Side-chain swaps in a thioredoxin minibinder

The target was thioredoxin from Acidobacteriota.

Target sequence: MNRTRTAALALPLLALVSAGLTAGPAPQRAPVPAATPQELASLLGSGTWVIMEFGGEHCIPCKHMQPVLQDLRDAVGAKAVIRNFWIQDHPDVAQRHKIMLMPTQVVFNPKGEEVFRHMGYFPPAEFHAALQKLGIL

Starting binder sequence: MVEFKAYYKEKGSKEVKTKIFEVESVDEVEYVLEYLKKNGKDPFFIIAKQNGKVIDRFYEINYDDEEVKKLINQ

In silico complex, binder last:
Amino acid sequence: MNRTRTAALALPLLALVSAGLTAGPAPQRAPVPAATPQELASLLGSGTWVIMEFGGEHCIPCKHMQPVLQDLRDAVGAKAVIRNFWIQDHPDVAQRHKIMLMPTQVVFNPKGEEVFRHMGYFPPAEFHAALQKLGIL
Amino acid sequence: MVEFKAYYKEKGSKEVKTKIFEVESVDEVEYVLEYLKKNGKDPFFIIAKQNGKVIDRFYEINYDDEEVKKLINQ
Repeated sequence: MNRTRTAALALPLLALVSAGLTAGPAPQRAPVPAATPQELASLLGSGTWVIMEFGGEHCIPCKHMQPVLQDLRDAVGAKAVIRNFWIQDHPDVAQRHKIMLMPTQVVFNPKGEEVFRHMGYFPPAEFHAALQKLGIL
Repeated sequence: MVEFKAYYKEKGSKEVKTKIFEVESVDEVEYVLEYLKKNGKDPFFIIAKQNGKVIDRFYEINYDDEEVKKLINQ
């Protein structure tokens, strides 16, 4: 800091630190998008890793997964696509993928093959470790 | 140890019943689901507890949201 030397200048305020020190409320992070059946079909086998959260908008652990998915989106970058899939909007698609309980996380490799799944809330450290083992992280 | 409390209905009945399972890991929920289904029960909501704390909840894909909300709020 120090575009100005001192308090003598009419610098507005917010002189507080830097490093991101702001007085306002923290902004809400962008949601992880929900895939349509068409998007899911086009992603599978497209040459990218796909991490799909099969869940519900009102399901408590599905809501708890959202910040975990947001953090993983940042961590995987361009290596993988992360999406929610709202089961109750498309139960036939969930049945085709043999989803029995929500939430269920499924990882598809670049050829569109399922290589991993987990049922329930997936703790961040365990999810991260699974992605490292798969070579995504 | 993990305790599952499964909420289910007998085939042809709308009455909600419960059954408790004690397992070593939350990952064993699939076993609990298979056991109940093989015995003619339709589980729709399962709560996992460990050391007295709820650590997970599992919802059947066609669950009734209002029905489960009542169970959570008991």

Every structure and outcome described here was computed, and none was measured in a binding experiment.

Candidate 1 carried p.Asp56His. In the starting binder, which was the first incumbent, Asp56 sat on the fourth strand against target Gly120 and Tyr121 and hydrogen-bonded to the Tyr121 backbone. The candidate ranked far worse, and no reliable bound arrangement emerged. A bulkier, mostly neutral ring may be a poor substitute for a short carboxylate so close to the target's main chain.

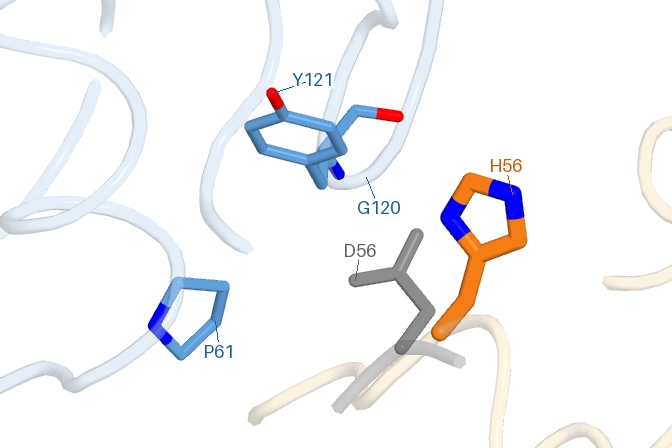
Binder swap p.Asp56His beside target Pro61, Gly120 and Tyr121, with the old side chain gray, the new one orange and target residues blue. Dashes in these pictures mark polar contacts in a single prediction; the description keeps to bonds found in a majority of the models.

Candidate 2 combined p.Asp56Leu + p.Tyr63Val. Besides the Asp56 site, this altered binder Tyr63, a loop residue that lay against target Met102 and hydrogen-bonded through its backbone to target Gln88. The pair ranked far worse, with its placement uncertain. Leucine's side chain cannot form hydrogen bonds and valine has less reach than tyrosine, so either swap could have been responsible.

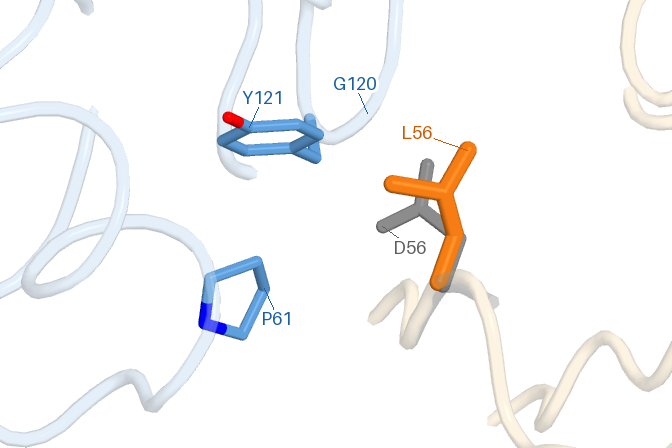
Binder swap p.Asp56Leu, laid onto the earlier design's pose, near target Pro61, Gly120 and Tyr121.

Candidate 3 introduced p.Asp56Ser + p.Asp65Tyr, replacing the binder aspartate beside target Tyr121 and another, in the second helix, that touched target His58. It ranked far worse than the incumbent and could not be docked with confidence. Serine is polar but shorter and uncharged, while tyrosine adds considerable bulk. Their effects could not be separated.

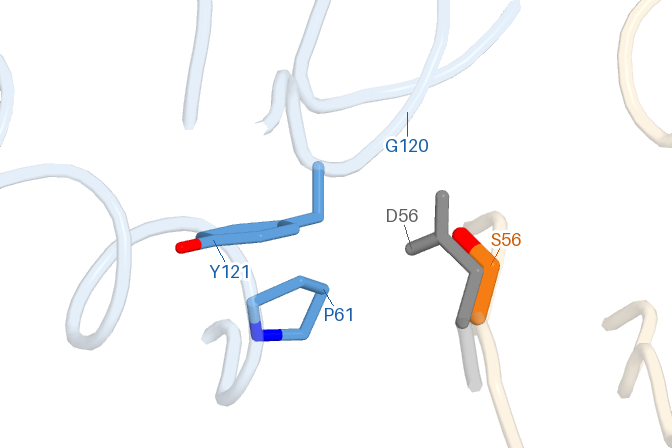
Binder swap p.Asp56Ser with target Pro61, Gly120 and Tyr121.

Candidate 4 carried p.Ile72Trp near the end of the binder's second helix, where isoleucine rested against target Ile60. The result ranked far worse, leaving no trustworthy model of the complex. Two branched aliphatic side chains can fit closely together, and a broad, rigid indole may have been too large for that spot.

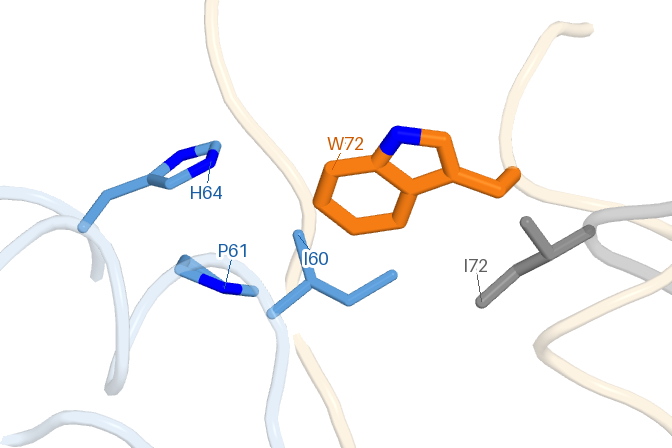
Binder swap p.Ile72Trp with target Ile60, Pro61 and His64.

Candidate 5 made the swap p.Phe58Leu. On the binder's fourth strand, Phe58 covered target Leu101, Met119 and Gly120. With leucine the design ranked far worse, and its position on the target was unresolved. Hydrophobicity alone was apparently insufficient: a flat ring can lie over the surface that a glycine leaves open, which a smaller, branched group may fail to cover.

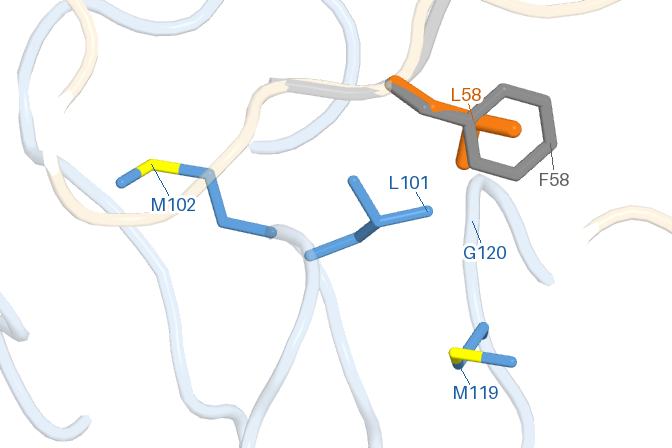
Binder swap p.Phe58Leu with target Leu101, Met102, Met119 and Gly120.

Candidate 6 carried p.Asp56Asn, exchanging the binder carboxylate next to target Gly120 and Tyr121 for an amide of similar size. It ranked worse, so the starting design remained the incumbent. Asparagine kept both contacts and the hydrogen bond to the Tyr121 backbone, although neighbouring binder Arg57 lost touch with target Ile60. Shape probably preserved the arrangement, while a neutral amide may have been a weaker hydrogen-bond acceptor than the charged original.

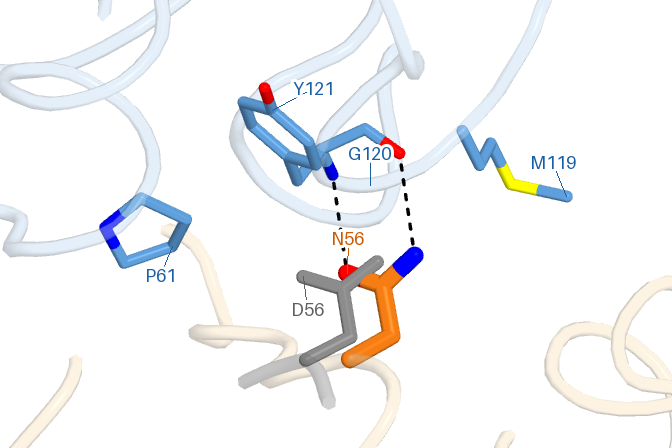
Binder swap p.Asp56Asn with target Pro61, Met119, Gly120 and Tyr121.

Candidate 7 joined p.Arg57Gln + p.Phe58Ile on the fourth strand. Binder Arg57 had leaned on target Ile60 and Pro61, and binder Phe58 on target Leu101, Met119 and Gly120. The combination ranked far worse and yielded no dependable pose. Given candidate 5, losing the aromatic ring might have been enough, which left the effect of glutamine unknown.

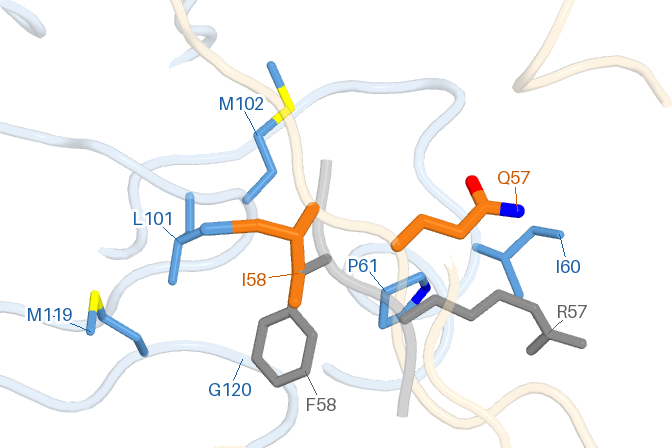
Binder swaps p.Arg57Gln + p.Phe58Ile with target Ile60, Pro61, Leu101, Met102, Met119 and Gly120.

Candidate 8 altered the loop after that strand with p.Glu60Pro + p.Tyr63Glu. Binder Glu60 only grazed target Met100, Leu101 and Met102, whereas binder Tyr63 engaged target Gln88 and Met102. This candidate ranked far worse, with no convincing placement. Proline restricts the backbone, and glutamate puts a charge where a ring had met methionine. Either could have disturbed the loop.

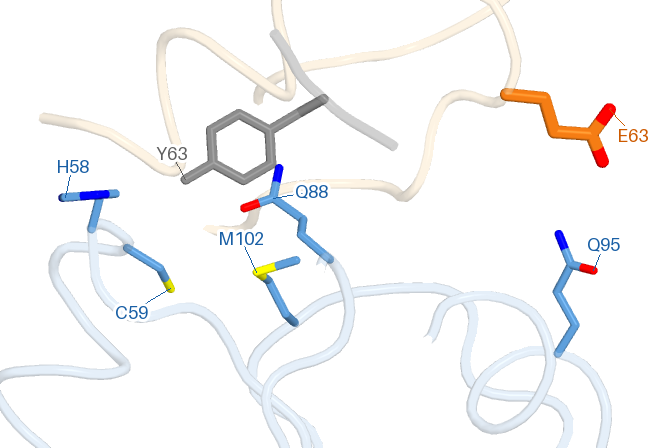
Binder swap p.Tyr63Glu, overlaid on the earlier design's pose, with target His58, Cys59, Gln88, Gln95 and Met102.

Candidate 9 paired p.Asp56Glu + p.Ile61Met. Binder Asp56 bonded to the backbone of target Tyr121, and binder Ile61 nestled among target Ile87, Ile99 and Met100. Together the swaps ranked far worse, and the modelled complex was unreliable. Each kept the original chemical character but added length and flexibility. That suggested a need for precise fit at one site or both.

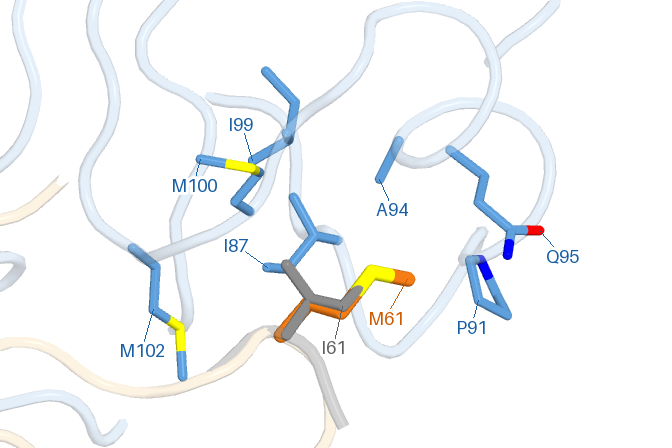
Binder swap p.Ile61Met with target Ile87, Pro91, Ala94, Gln95, Ile99, Met100 and Met102.

Candidate 10 carried p.Asp56Trp at the binder position facing target Gly120 and Tyr121. It ranked far worse, without a credible bound structure. The indole probably demanded too much room and could not accept the hydrogen bond as aspartate did. Of the replacements so far at this position, only the similarly shaped asparagine had retained a well-defined complex.

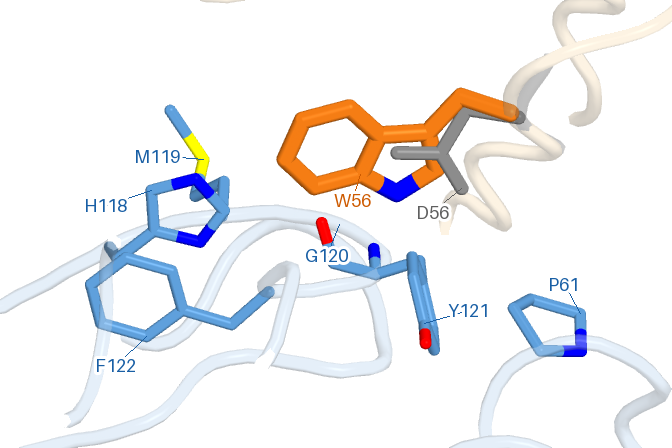
Binder swap p.Asp56Trp, placed on the earlier design's pose, with target Pro61, His118, Met119, Gly120, Tyr121 and Phe122.

Candidate 11 combined p.Glu30Gln + p.Glu60Ser. Binder Glu30, in the first helix, touched target Met100 and Met119, while binder Glu60 brushed target Met100, Leu101 and Met102. The pair ranked better and became the incumbent. Gln30 kept only the Met119 contact, and Ser60 stayed at the margin. Elsewhere, binder Lys37 reached target Met100 and binder Tyr63 settled against target Gln88, while binder Val29 left target Leu101. Removing negative charge beside a hydrophobic surface may have helped, but neither swap could be credited individually.

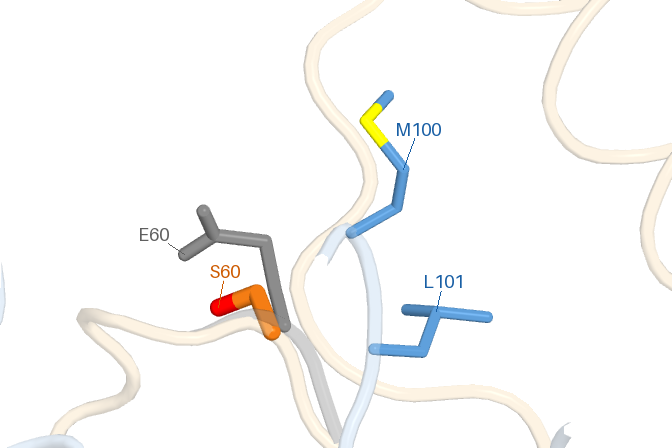
Binder swap p.Glu60Ser with target Met100 and Leu101.

Candidate 12 added p.Ile61Gln + p.Asn62Leu to the new incumbent. Binder Ile61 there contacted target Ile87, Gln95, Ile99 and Met100, and binder Asn62 had no lasting partner on the target. The candidate ranked far worse. Gln61 retained only Ile87, Leu62 skimmed target Gln88, and binder Tyr63 no longer rested on target Gln88 or Met102. Binder Asp64 and Asp65 made new contacts around target His58 and Cys59, including a backbone hydrogen bond. A polar amide in a largely hydrophobic hollow plausibly displaced the loop, though leucine may have contributed.

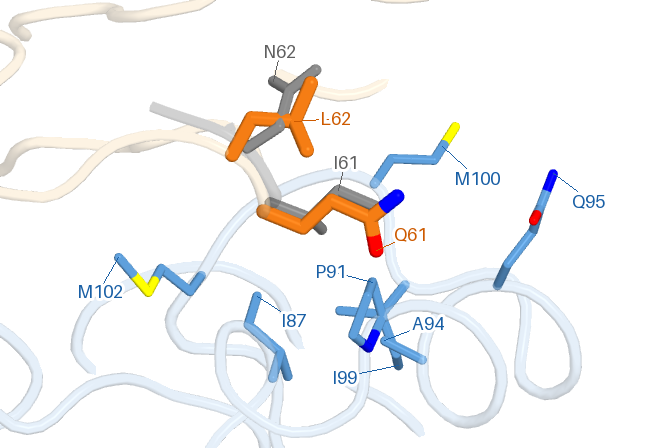
Binder swaps p.Ile61Gln + p.Asn62Leu with target Ile87, Pro91, Ala94, Gln95, Ile99, Met100 and Met102.

Candidate 13 carried p.Ser60Pro, where the binder's serine made only glancing contact with target Met100, Leu101 and Met102. Against the incumbent it ranked far worse. Proline pressed against target Leu101, and binder Ile61 gained a backbone hydrogen bond with target Met100. However, binder Asp56 lost target Gly120 and its bond to Tyr121, and binder Val29 lost target Met119. The rigid ring probably reshaped the loop at the expense of the wider fit.

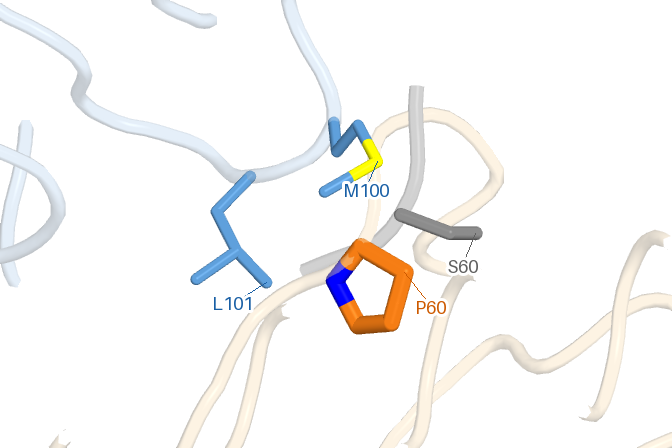
Binder swap p.Ser60Pro with target Met100 and Leu101.

Candidate 14 made the swap p.Leu71Ile in the binder's second helix, at a position with no persistent target contact. It ranked better and took over as the incumbent, carrying Gln30 and Ser60 with it. Isoleucine also stayed clear of the target, so the contacts did not explain the gain. A subtle change in the binder's internal packing was one possibility.

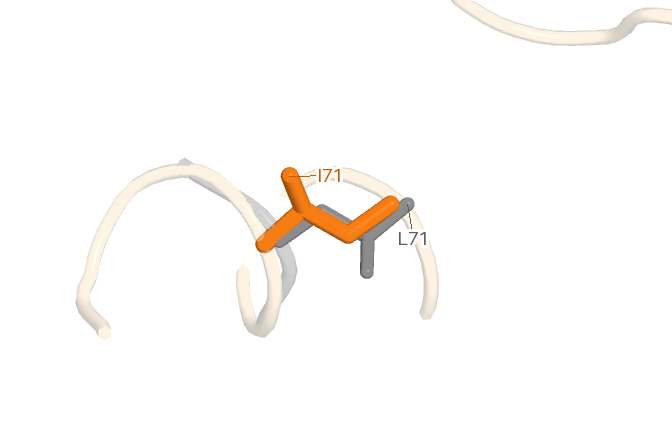
Binder swap p.Leu71Ile, with no target residue close enough to draw.

Candidate 15 applied p.Ser60Pro to this incumbent, in which binder Ser60 still lay lightly against target Met100, Leu101 and Met102. The design ranked far worse. Proline met target Leu101, and the backbone of binder Ile61 gained hydrogen bonds to target Gln88 and Met100, but binder Asp56 let go of both target Gly120 and Tyr121. As in candidate 13, new local bonds seemed not to compensate for an altered loop geometry.

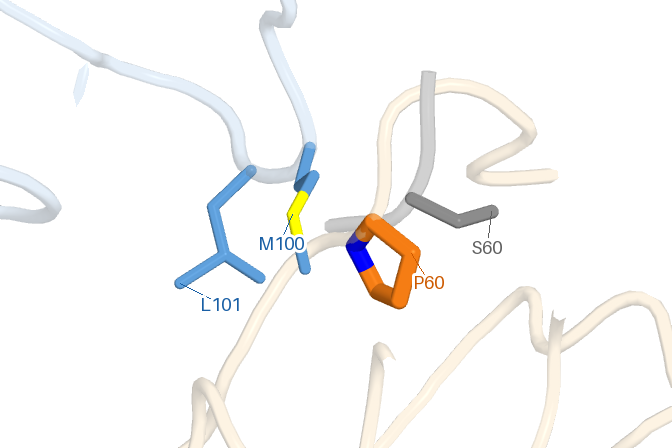
Binder swap p.Ser60Pro in the Ile71 background, with target Met100 and Leu101.

Candidate 16 carried p.Phe45Leu on the binder's third strand, where phenylalanine had no regular contact with the target. It ranked worse than the incumbent. Leucine made no such contact either, so the interface offered no explanation. The larger ring may have helped support the binder's own fold.

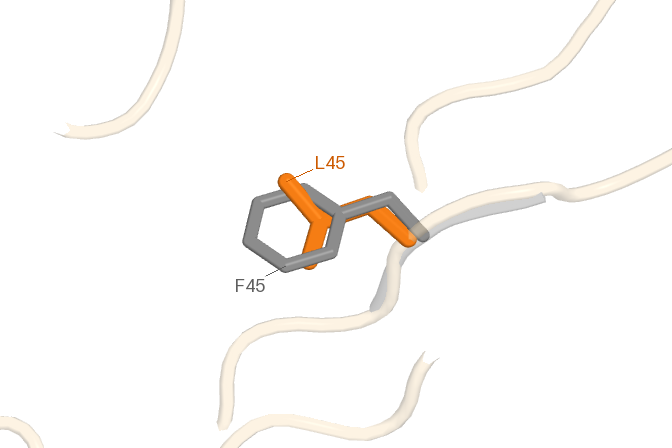
Binder swap p.Phe45Leu, with no target residue within drawing range.

Candidate 17 brought together p.Ile47Glu + p.Ser60Pro. Binder Ile47, on the third strand, did not engage the target, and binder Ser60 skirted target Met100, Leu101 and Met102. The pair ranked far worse. Glu47 remained out of contact, while the changes of candidate 15 recurred, including the detachment of binder Asp56. Proline alone could account for this, so little was learned about glutamate.

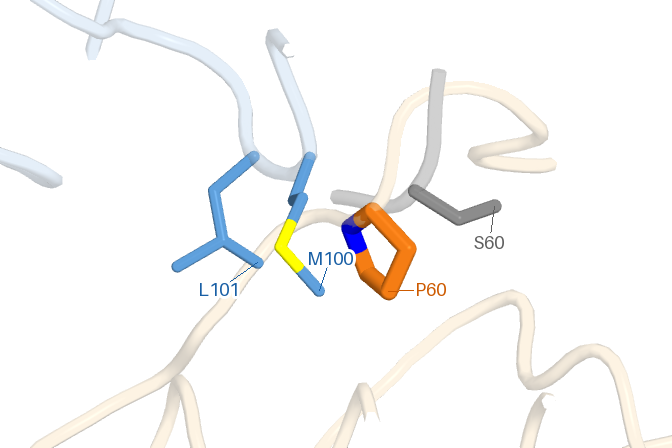
Binder swap p.Ser60Pro in candidate 17, with target Met100 and Leu101.

Candidate 18 carried p.Lys37Ser in the binder's first helix, where lysine lay against target Met100. The shorter side chain ranked worse. Serine made no sustained contact with the target. Lysine's long hydrocarbon stem probably supplied a useful nonpolar surface for the methionine, at a distance that serine could not span.

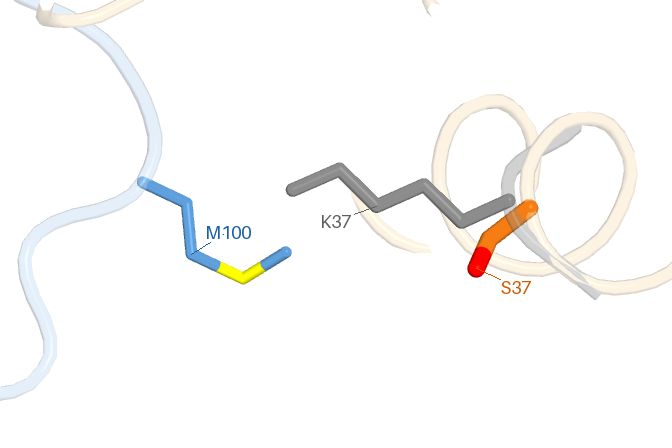
Binder swap p.Lys37Ser with target Met100.

Candidate 19 combined p.Ser60Pro + p.Val68Ile. Binder Ser60 lightly touched target Met100, Leu101 and Met102, and binder Val68, in the second helix, had no stable target contact. This candidate ranked far worse. Pro60 only grazed Met100 and Leu101, and Ile68 stayed away. Binder Val29 and Gln30 gained target Leu101 and Met100, respectively. Binder Ile61 again formed a backbone bond with target Met100 but lost target Gln95, and binder Tyr63 lost its hydrogen bond to target Gln88. Asp56 held on this time, so loop distortion was a likelier common explanation for the proline results than any single lost contact.

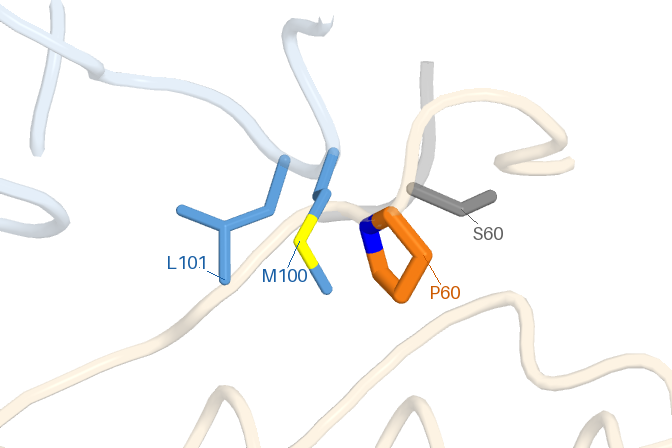
Binder swap p.Ser60Pro in candidate 19, with target Met100 and Leu101.

The best design overall was candidate 14, carrying p.Glu30Gln + p.Glu60Ser + p.Leu71Ile. It ranked far better than the starting binder, and its interface was predicted with confidence.

Final binder sequence: MVEFKAYYKEKGSKEVKTKIFEVESVDEVQYVLEYLKKNGKDPFFIIAKQNGKVIDRFYSINYDDEEVKKIINQ

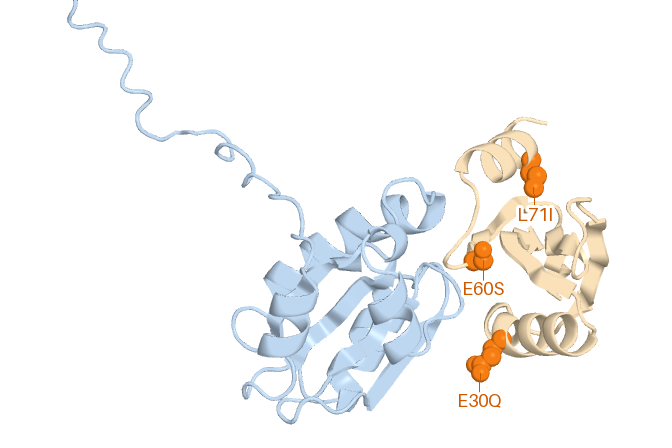
The final complex, with the target pale blue, the binder pale orange and the side chains that differ from the start shown as orange spheres.

The predictions favored a binder whose fourth strand and following loop fitted closely against this target. Binder position 56 was best served by a short, charged acceptor, aspartate, at the backbone of target Tyr121, and position 58 by an aromatic ring over target Leu101 and Gly120. Binder Tyr59, which was never swapped, touched target Cys59 and Pro61 and hydrogen-bonded to the backbones of target Ile60 and Met102. Binder Arg57 lay against target Ile60 and Pro61, Ile61 supplied a branched hydrophobic group near target Ile87 and Ile99, and Tyr63 met target Gln88 and Met102. These three were changed only alongside other swaps, so their requirements were less certain.

Around that centre, the predictions favored a long side chain at binder position 37, joining binder Leu33 against target Met100, and isoleucine over tryptophan at 72, facing target Ile60. They preferred neutral Gln30 and Ser60 as a pair to the two glutamates and, away from the target, Phe45 and Ile71 to leucines. The changes to avoid were replacing Asp56, removing the ring at 58, shortening 37, adding bulk at 72 and placing proline at 60, even when it brought new hydrogen bonds.